# Substitutions in a minibinder against a target labelled angiotensin-converting enzyme 2

Let's begin with the surface our binder covers: a largely hydrophobic helical patch, bordered by charged side chains and the target's own C-terminal tail. The target is a flowering-plant sequence labelled angiotensin-converting enzyme 2. Every structure here is computed, and every change in binding reflects a model's assessment of the interface, not a measurement.

Here is the target: MGSPDSVEYIRMVHHLIEECIVFKMNKEECMEALTKHANVNPIIASTVWKELEKENKEFFEDYNKEIEERASSSAETDESSETSQVTDDASIN

And our 91-residue starting binder: SELEEILRIIEEFFEKNPNIRERFEIYIRFNISLIMSPDPDRRTRRRYMRGFLRFLRRIFRQIARESRDDPEKYREASRAERLFGRILRRQ

The two are predicted to dock like this:
């Protein structure tokens, strides 16, 4: 039985993680960005990320491969992220 | 700068719509903080700027969809969305 404030906080963290995914951050970069730039509790950020991975295994397998390939490229042109299953159902309240 | 141009477009809309500002402010502040941080190199900062513009286009499309009963708000949200698209093409 979560409080309304807890539910809203988790929803916010979820949306912030979706933004980090649009920015092509890996998990470590995302956790750092959330703690440094949004003052998110790092335990909660990690928990929400893990829950997203669990619910979206195929997406994150592909995503992690894409991130690793991007890191090994020498010159990189930006590519817009396609809307993913992780981001498709996100409307911001 | 492009960031200043982006912020002027955002502010023009939210002055008229303070309740909508409240919904999105934390996300906008997060994007600004990432872009203005000294940590990213030039290529990464450009990636963050493009991502911020894509985010802004997405939320203003959402605002427009929610404003079907308010023609002036619909037009203003749609215009902002198009302006962000124009800036994005210059990036």
């Amino acid at each position: 039985m979560g409080s309304p404030d807890s539910v809203e906080y988790i929803r916010m963290v979820h949306h912030l993680i979706e933004e980090c995914i649009v920015f092509k951050m890996n998990k470590e970069e995302c956790m750092e960005a959330l703690t440094k730039h949004a003052n998110v509790n790092p335990i909660i950020a990690s928990t929400v990320w893990k829950e997203l991975e669990k619910e979206n295994k195929e997406f994150f397998e592909d995503y992690n491969k894409e991130i690793e390939e991007r890191a090994s490229s020498s010159a990189e042109t930006d590519e817009s992220s396609e809307t993913s299953q992780v981001t498709d159902d996100a409307s911001i309240n | 700068s492009e960031l200043e141009e982006i912020l002027r477009i955002i502010e023009e809309f939210f002055e008229k719509n303070p309740n909508i500002r409240e919904r999105f402010e934390i996300y906008i502040r997060f994007n600004i903080s990432l872009i203005m941080s000294p940590d990213p190199d030039r290529r990464t900062r450009r990636r963050y700027m493009r991502g911020f513009l894509r985010f802004l286009r997405r939320i203003f499309r959402q605002i427009a969809r929610e404003s079907r009963d308010d023609p002036e708000k619909y037009r203003e949200a749609s215009r902002a969305e198009r302006l962000f698209g124009r800036i994005l093409r210059r990036q």

Binder helix 2 lays Y27, F30 and L34 across the patch, while helix 3 runs alongside. Each step modifies the template, meaning the best design so far. Substitutions are always in the binder.

## Y48S/R54M

In helix 3, Y48 rests on target F23 and M25, and R54 grazes target S80. Introducing Y48S/R54M sharply lowers predicted affinity. The model can no longer place the binder reliably. Serine may leave the hydrophobic pair uncovered, though we cannot separate the two substitutions.

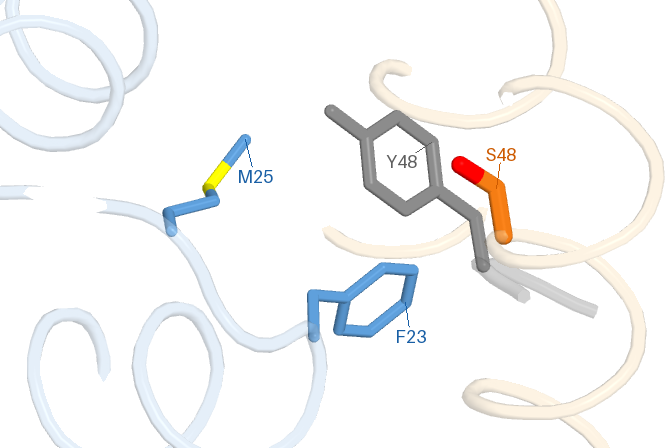
Y48S beside target F23 and M25, with the old side chain gray, the new one orange and target residues blue. Only one of the repeated predictions is pictured each time, with dashes for its possible hydrogen bonds; the discussion ignores those that don't recur across predictions.

## R50Q/F52Y

Also in helix 3, R50 forms a salt bridge with target D78, and F52 brushes target F23. If we make R50Q/F52Y, the binder is expected to bind far worse. Q50 finds no lasting partner, Y52 still only brushes F23, and binder Q62 leaves target S91. Losing the charge pair may matter, as may adding a hydroxyl near a hydrophobic surface.

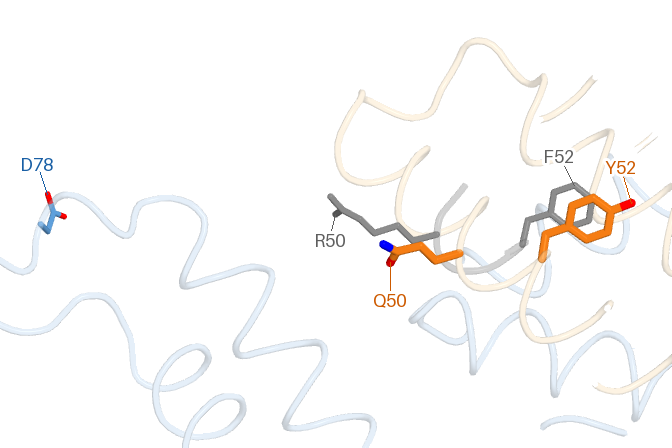
R50Q/F52Y, with target D78.

## F24V/S33D

In helix 2, F24 leans on target I92, and S33 hydrogen-bonds to target H37. Per the model, F24V/S33D probably lowers affinity a great deal. No dependable binding geometry emerges. Valine has less reach, and both newcomers are poor helix formers, so either could contribute.

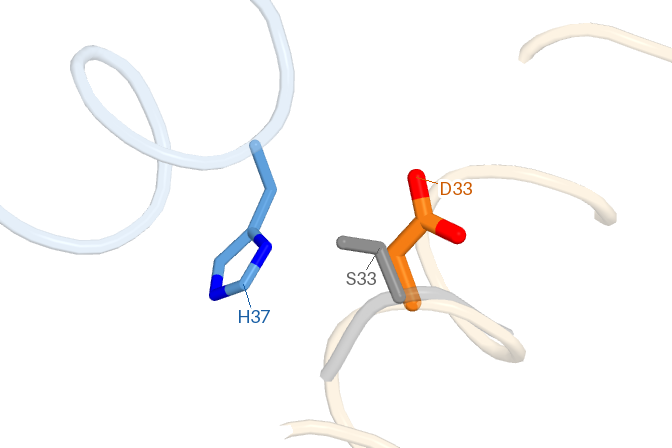
S33D, with target H37.

## L34Y/R50M

L34, in helix 2, nestles among target F23, M25 and H37, while R50 pairs with target D78. Introducing L34Y/R50M greatly reduces predicted affinity. The binder's placement becomes uncertain. Tyrosine may be too bulky for leucine's niche, and methionine, like glutamine before it, cannot form a salt bridge.

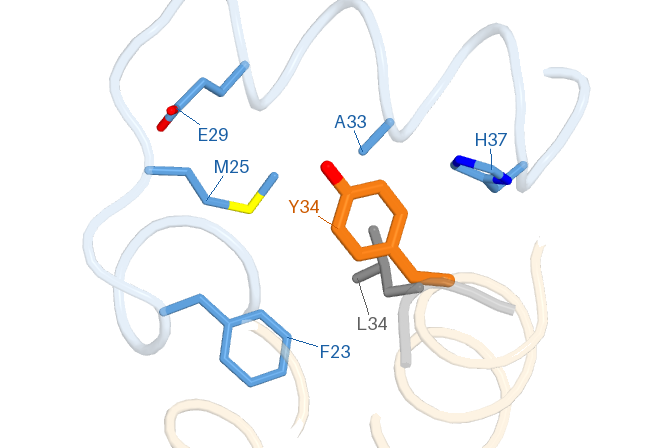
L34Y amid target F23, M25, E29, A33 and H37.

## D39E/Q62S

Loop residue D39 pairs with target K36. Q62, in helix 3, touches target S91 and hydrogen-bonds to the backbone of target I92. With D39E/Q62S, we expect worse binding. E39 preserves the salt bridge, but S62 loses touch with the tail, suggesting that serine is too short.

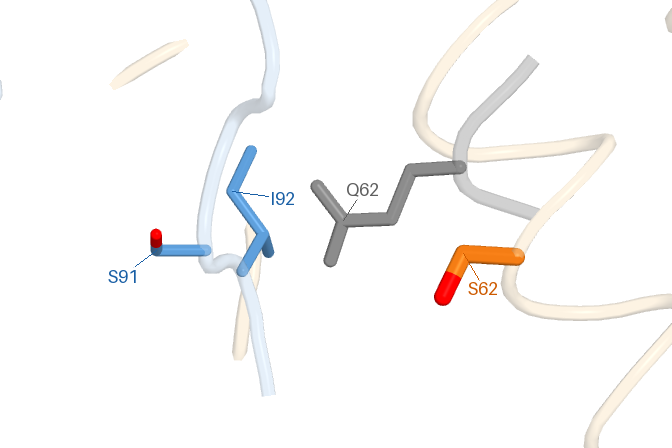
Q62S, with target S91 and I92.

## R23G/R54I

R23, in helix 2, hydrogen-bonds to the backbone of target I92, and R54 skims target S80. Per the model, R23G/R54I probably costs much of the affinity. G23 loses its hold, I54 merely grazes target V22, and binder F24, Y27 and F55 all release I92. Glycine may loosen the helix that supports the tail, although isoleucine could also be responsible.

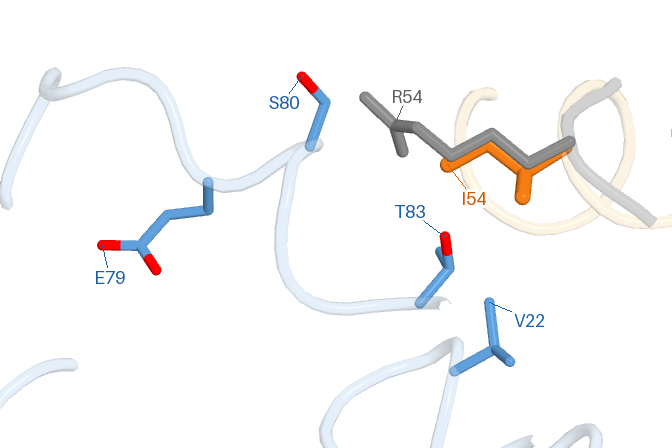
R54I near target V22, E79, S80 and T83.

## S37D/Q62S

Loop residue S37 lightly touches target H37, while Q62 holds target S91 and I92. Introducing S37D/Q62S lowers predicted affinity. D37 gains a salt bridge to target K36 and a hydrogen bond to H37, yet S62 and binder R23 let go of the tail. Both designs carrying Q62S fall behind, which casts suspicion on it without isolating it.

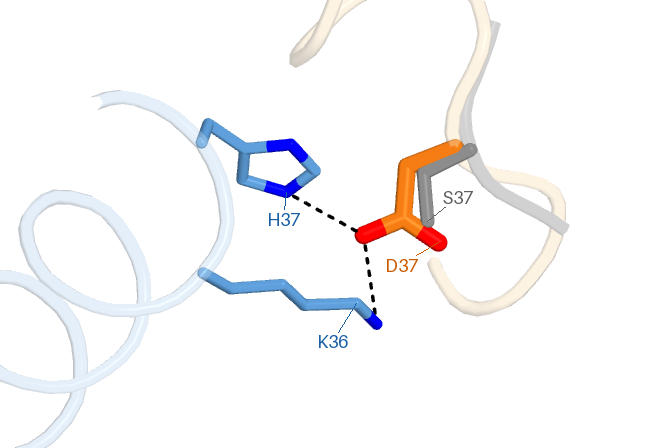
S37D, with target K36 and H37.

## D39E/T44K

D39 pairs with target K36, and T44, in helix 3, has no regular partner. If we make D39E/T44K, the binder is expected to bind better. E39 keeps its bridge, despite approaching the like-charged target E32, and K44 reaches target E29. That added charge pair plausibly explains the gain. We carry both substitutions forward in the template.

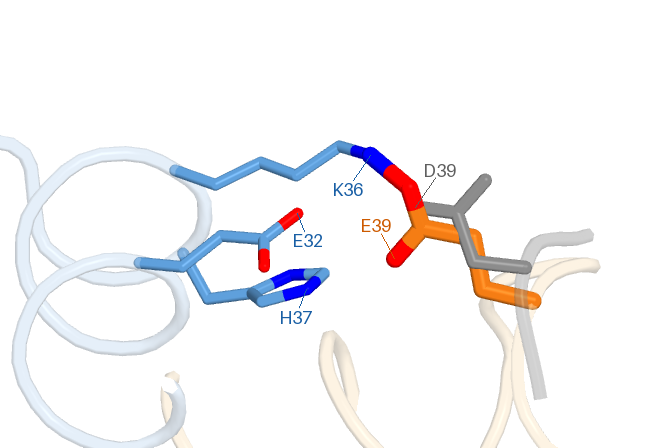
D39E, with target E32, K36 and H37.

## F55Y/F84V

F55, in helix 3, lies against target E19 and I92, whereas F84, in helix 4, makes no sustained target contact. Per the model, F55Y/F84V probably weakens binding substantially. Y55 only skims its neighbours, and although binder R58 picks up I92, R23 and Y27 lose it. The hydroxyl may fit poorly, or V84, still off the interface, may weaken the binder's fold.

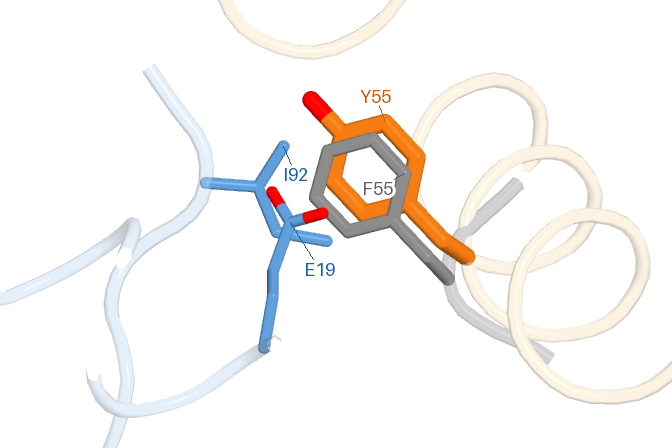
F55Y, with target E19 and I92.

## N31G/E81R

N31, in helix 2, hydrogen-bonds to target E19, and E81, in helix 4, has no target partner. Introducing N31G/E81R greatly raises predicted affinity. G31 just brushes target E19 and F23, and R81 stays unengaged. Elsewhere, binder R47 and Y48 both bond to target E29, and R47 also reaches the backbone of target K24, while E39 loses its salt bridge and F55 releases I92.

Perhaps removing a side chain lets the helices settle differently, or the added positive charge suits this acidic target. Both substitutions join the template.

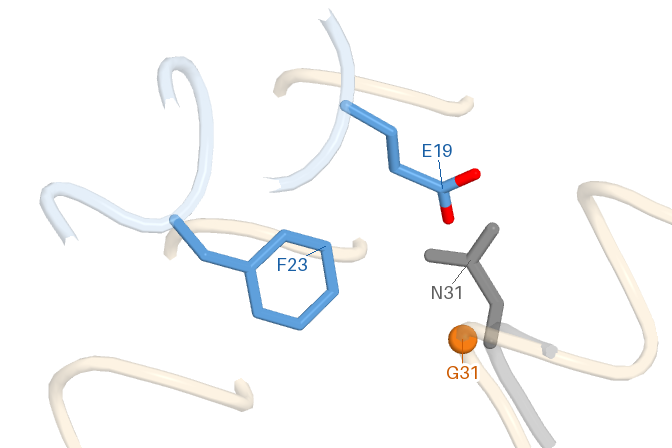
N31G, with target E19 and F23.

## R46Y/R58D

In helix 3, R46 grazes target E76, while R58 contacts target V22 and hydrogen-bonds to target T87. With R46Y/R58D, the binder is expected to bind about equally well. Y46 has no stable partner, and D58 scarcely reaches V22. These arginines' contacts seem dispensable, and the template stays.

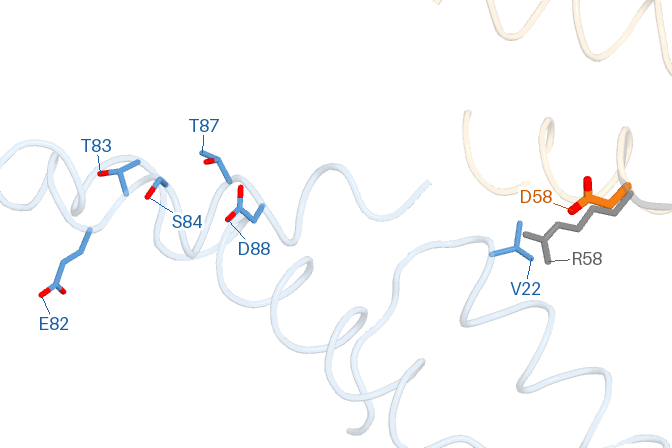
R58D near target V22, E82, T83, S84, T87 and D88.

## F52A/R61Y

In this template, helix 3 sets F52 against target F23 and pairs R61 with target D88. Per the model, F52A/R61Y probably lowers affinity steeply. A52 hardly reaches F23, Y61 is unpartnered, and binder R23 and Y27 lose target I92. Binder F55 now meets F23, perhaps shifting to compensate for the missing ring.

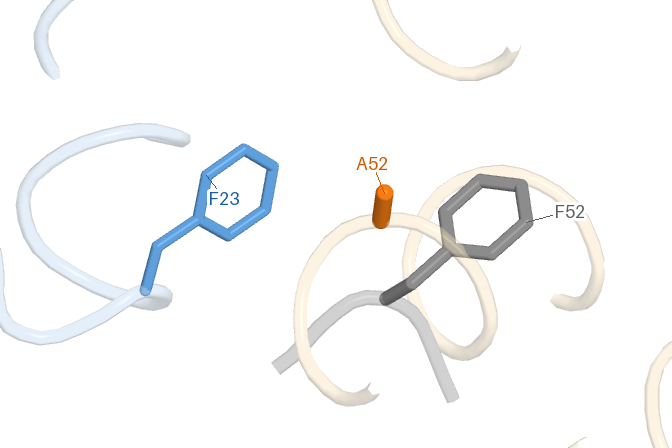
F52A, with target F23.

## R46N/R61E

Again we replace R46, lightly touching target E76, and R61, bridged to target D88. Introducing R46N/R61E leaves predicted affinity about the same, so we keep the template. Neither new residue holds the target. The D88 bridge therefore looks optional, making F52A the likelier cause of the previous drop.

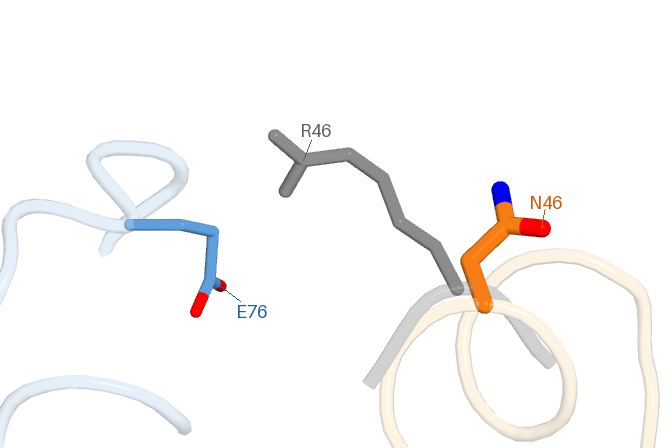
R46N, with target E76.

## G51M/F52W

G51, in helix 3, sits just within reach of target V22 and F23, and its neighbour F52 rests on F23. If we make G51M/F52W, predicted binding is far worse. M51 presses against both target residues and W52 retains F23, but binder Y27 loses target M12, and R47 loses its bond to F23's backbone. The extra bulk may wedge the surfaces out of alignment.

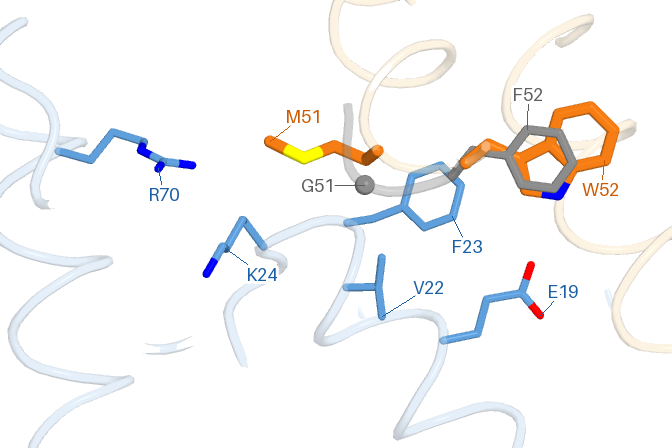
G51M/F52W near target E19, V22, F23, K24 and R70.

## R23E/S37D

R23 now hydrogen-bonds to the backbones of target I92 and N93, while S37 skirts target K36 and H37. Per the model, R23E/S37D probably leaves affinity essentially unaltered. D37 bonds to both its neighbours, while E23 disengages and binder Y27 and Q62 release the tail. Gains may offset losses, or these tail contacts may matter little in this template, which we retain.

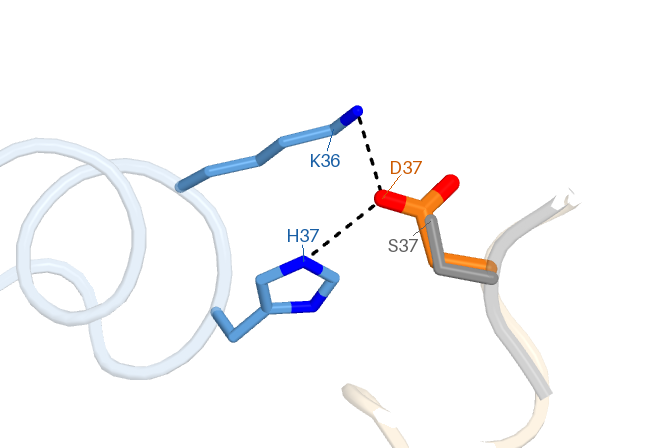
S37D beside target K36 and H37.

## R43E/R58L

In helix 3, R43 brushes target S74, and R58 reaches target V22 and T87. Introducing R43E/R58L roughly maintains predicted affinity. E43 still brushes S74, L58 keeps only V22, and binder Q62 loses its hydrogen bond to the tail. Both positions appear tolerant, and the template stands.

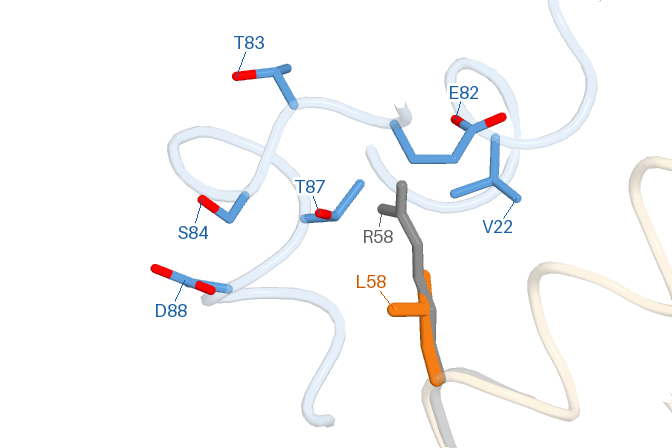
R58L near target V22, E82, T83, S84, T87 and D88.

## Y27L/Y48M

Y27, in helix 2, spans target M12, H15, L16 and I92. Y48 covers target F23 and M25 and hydrogen-bonds to target E29. With Y27L/Y48M, we expect worse binding. L27 retains only H15 and L16, while M48 keeps the hydrophobic pair but loses E29. Hydrophobicity alone apparently cannot replace tyrosine's reach and hydroxyl.

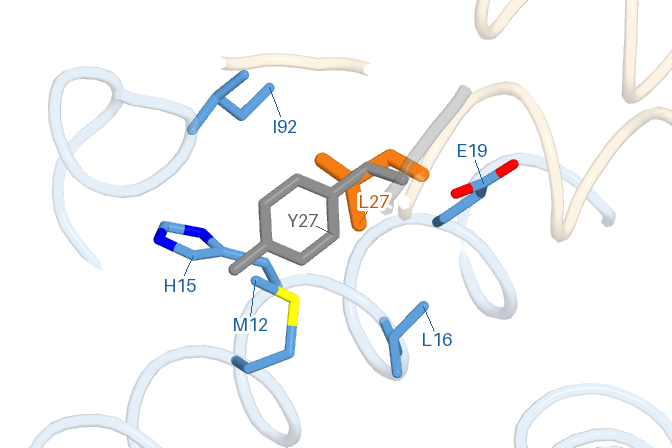
Y27L, with target M12, H15, L16, E19 and I92.

## Y27V/R47N

Y27 stretches from target M12 to I92. R47, in helix 3, bonds to target E29 and the backbones of target F23 and K24, despite lying near the positive target R70. Per the model, Y27V/R47N probably lowers affinity drastically. V27 keeps only target H15 and L16, N47 merely grazes R70, and the binder shifts, with its R23 leaving the tail. Shortening both side chains likely removes support from both helices.

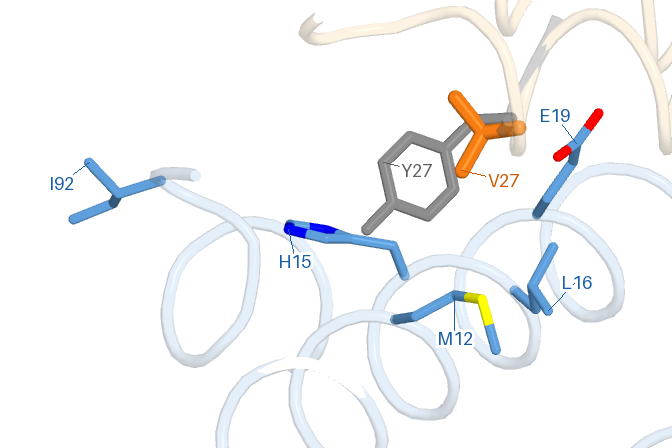
Y27V, with target M12, H15, L16, E19 and I92.

## The resulting design

The best design overall is N31G/D39E/T44K/E81R, with a confidently modelled interface and far stronger predicted binding than the start.

Its sequence is: SELEEILRIIEEFFEKNPNIRERFEIYIRFGISLIMSPEPDRRKRRRYMRGFLRFLRRIFRQIARESRDDPEKYREASRARRLFGRILRRQ

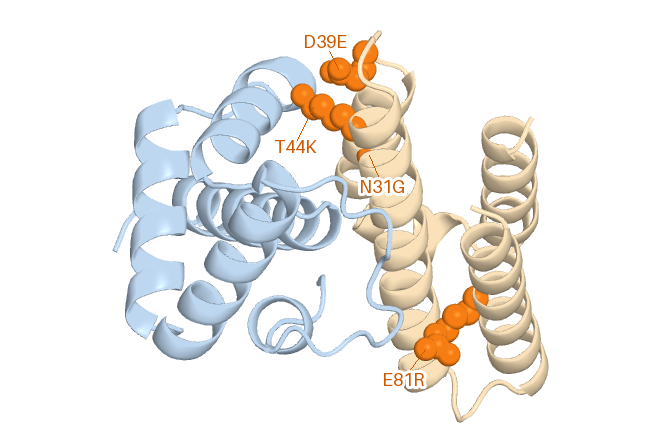
The whole final complex, with the target pale blue, the binder pale orange and side chains that differ from the start as orange spheres.

## What this target wants

Our substitutions come in pairs, so single-position preferences remain inferences. The predictions favor a close-fitting hydrophobic centre: binder Y27 spanning target M12 to I92, and binder L34, Y48 and F52 around target F23. Binder F30, though never varied, lies broadly across the patch, and F55 rests against target E19. Small residues at binder positions 31 and 51 seem to leave useful room.

Around that centre, the predictions favor long polar side chains, notably binder R47 joining Y48's hydroxyl at target E29, and perhaps Q62 reaching the tail. Binder positions 43, 46, 58 and 61 tolerate some very different replacements, while R50 and R54 are safer retained.

What they discourage is shrinking the central aromatics, crowding target F23, or trusting an added contact without checking what is lost elsewhere.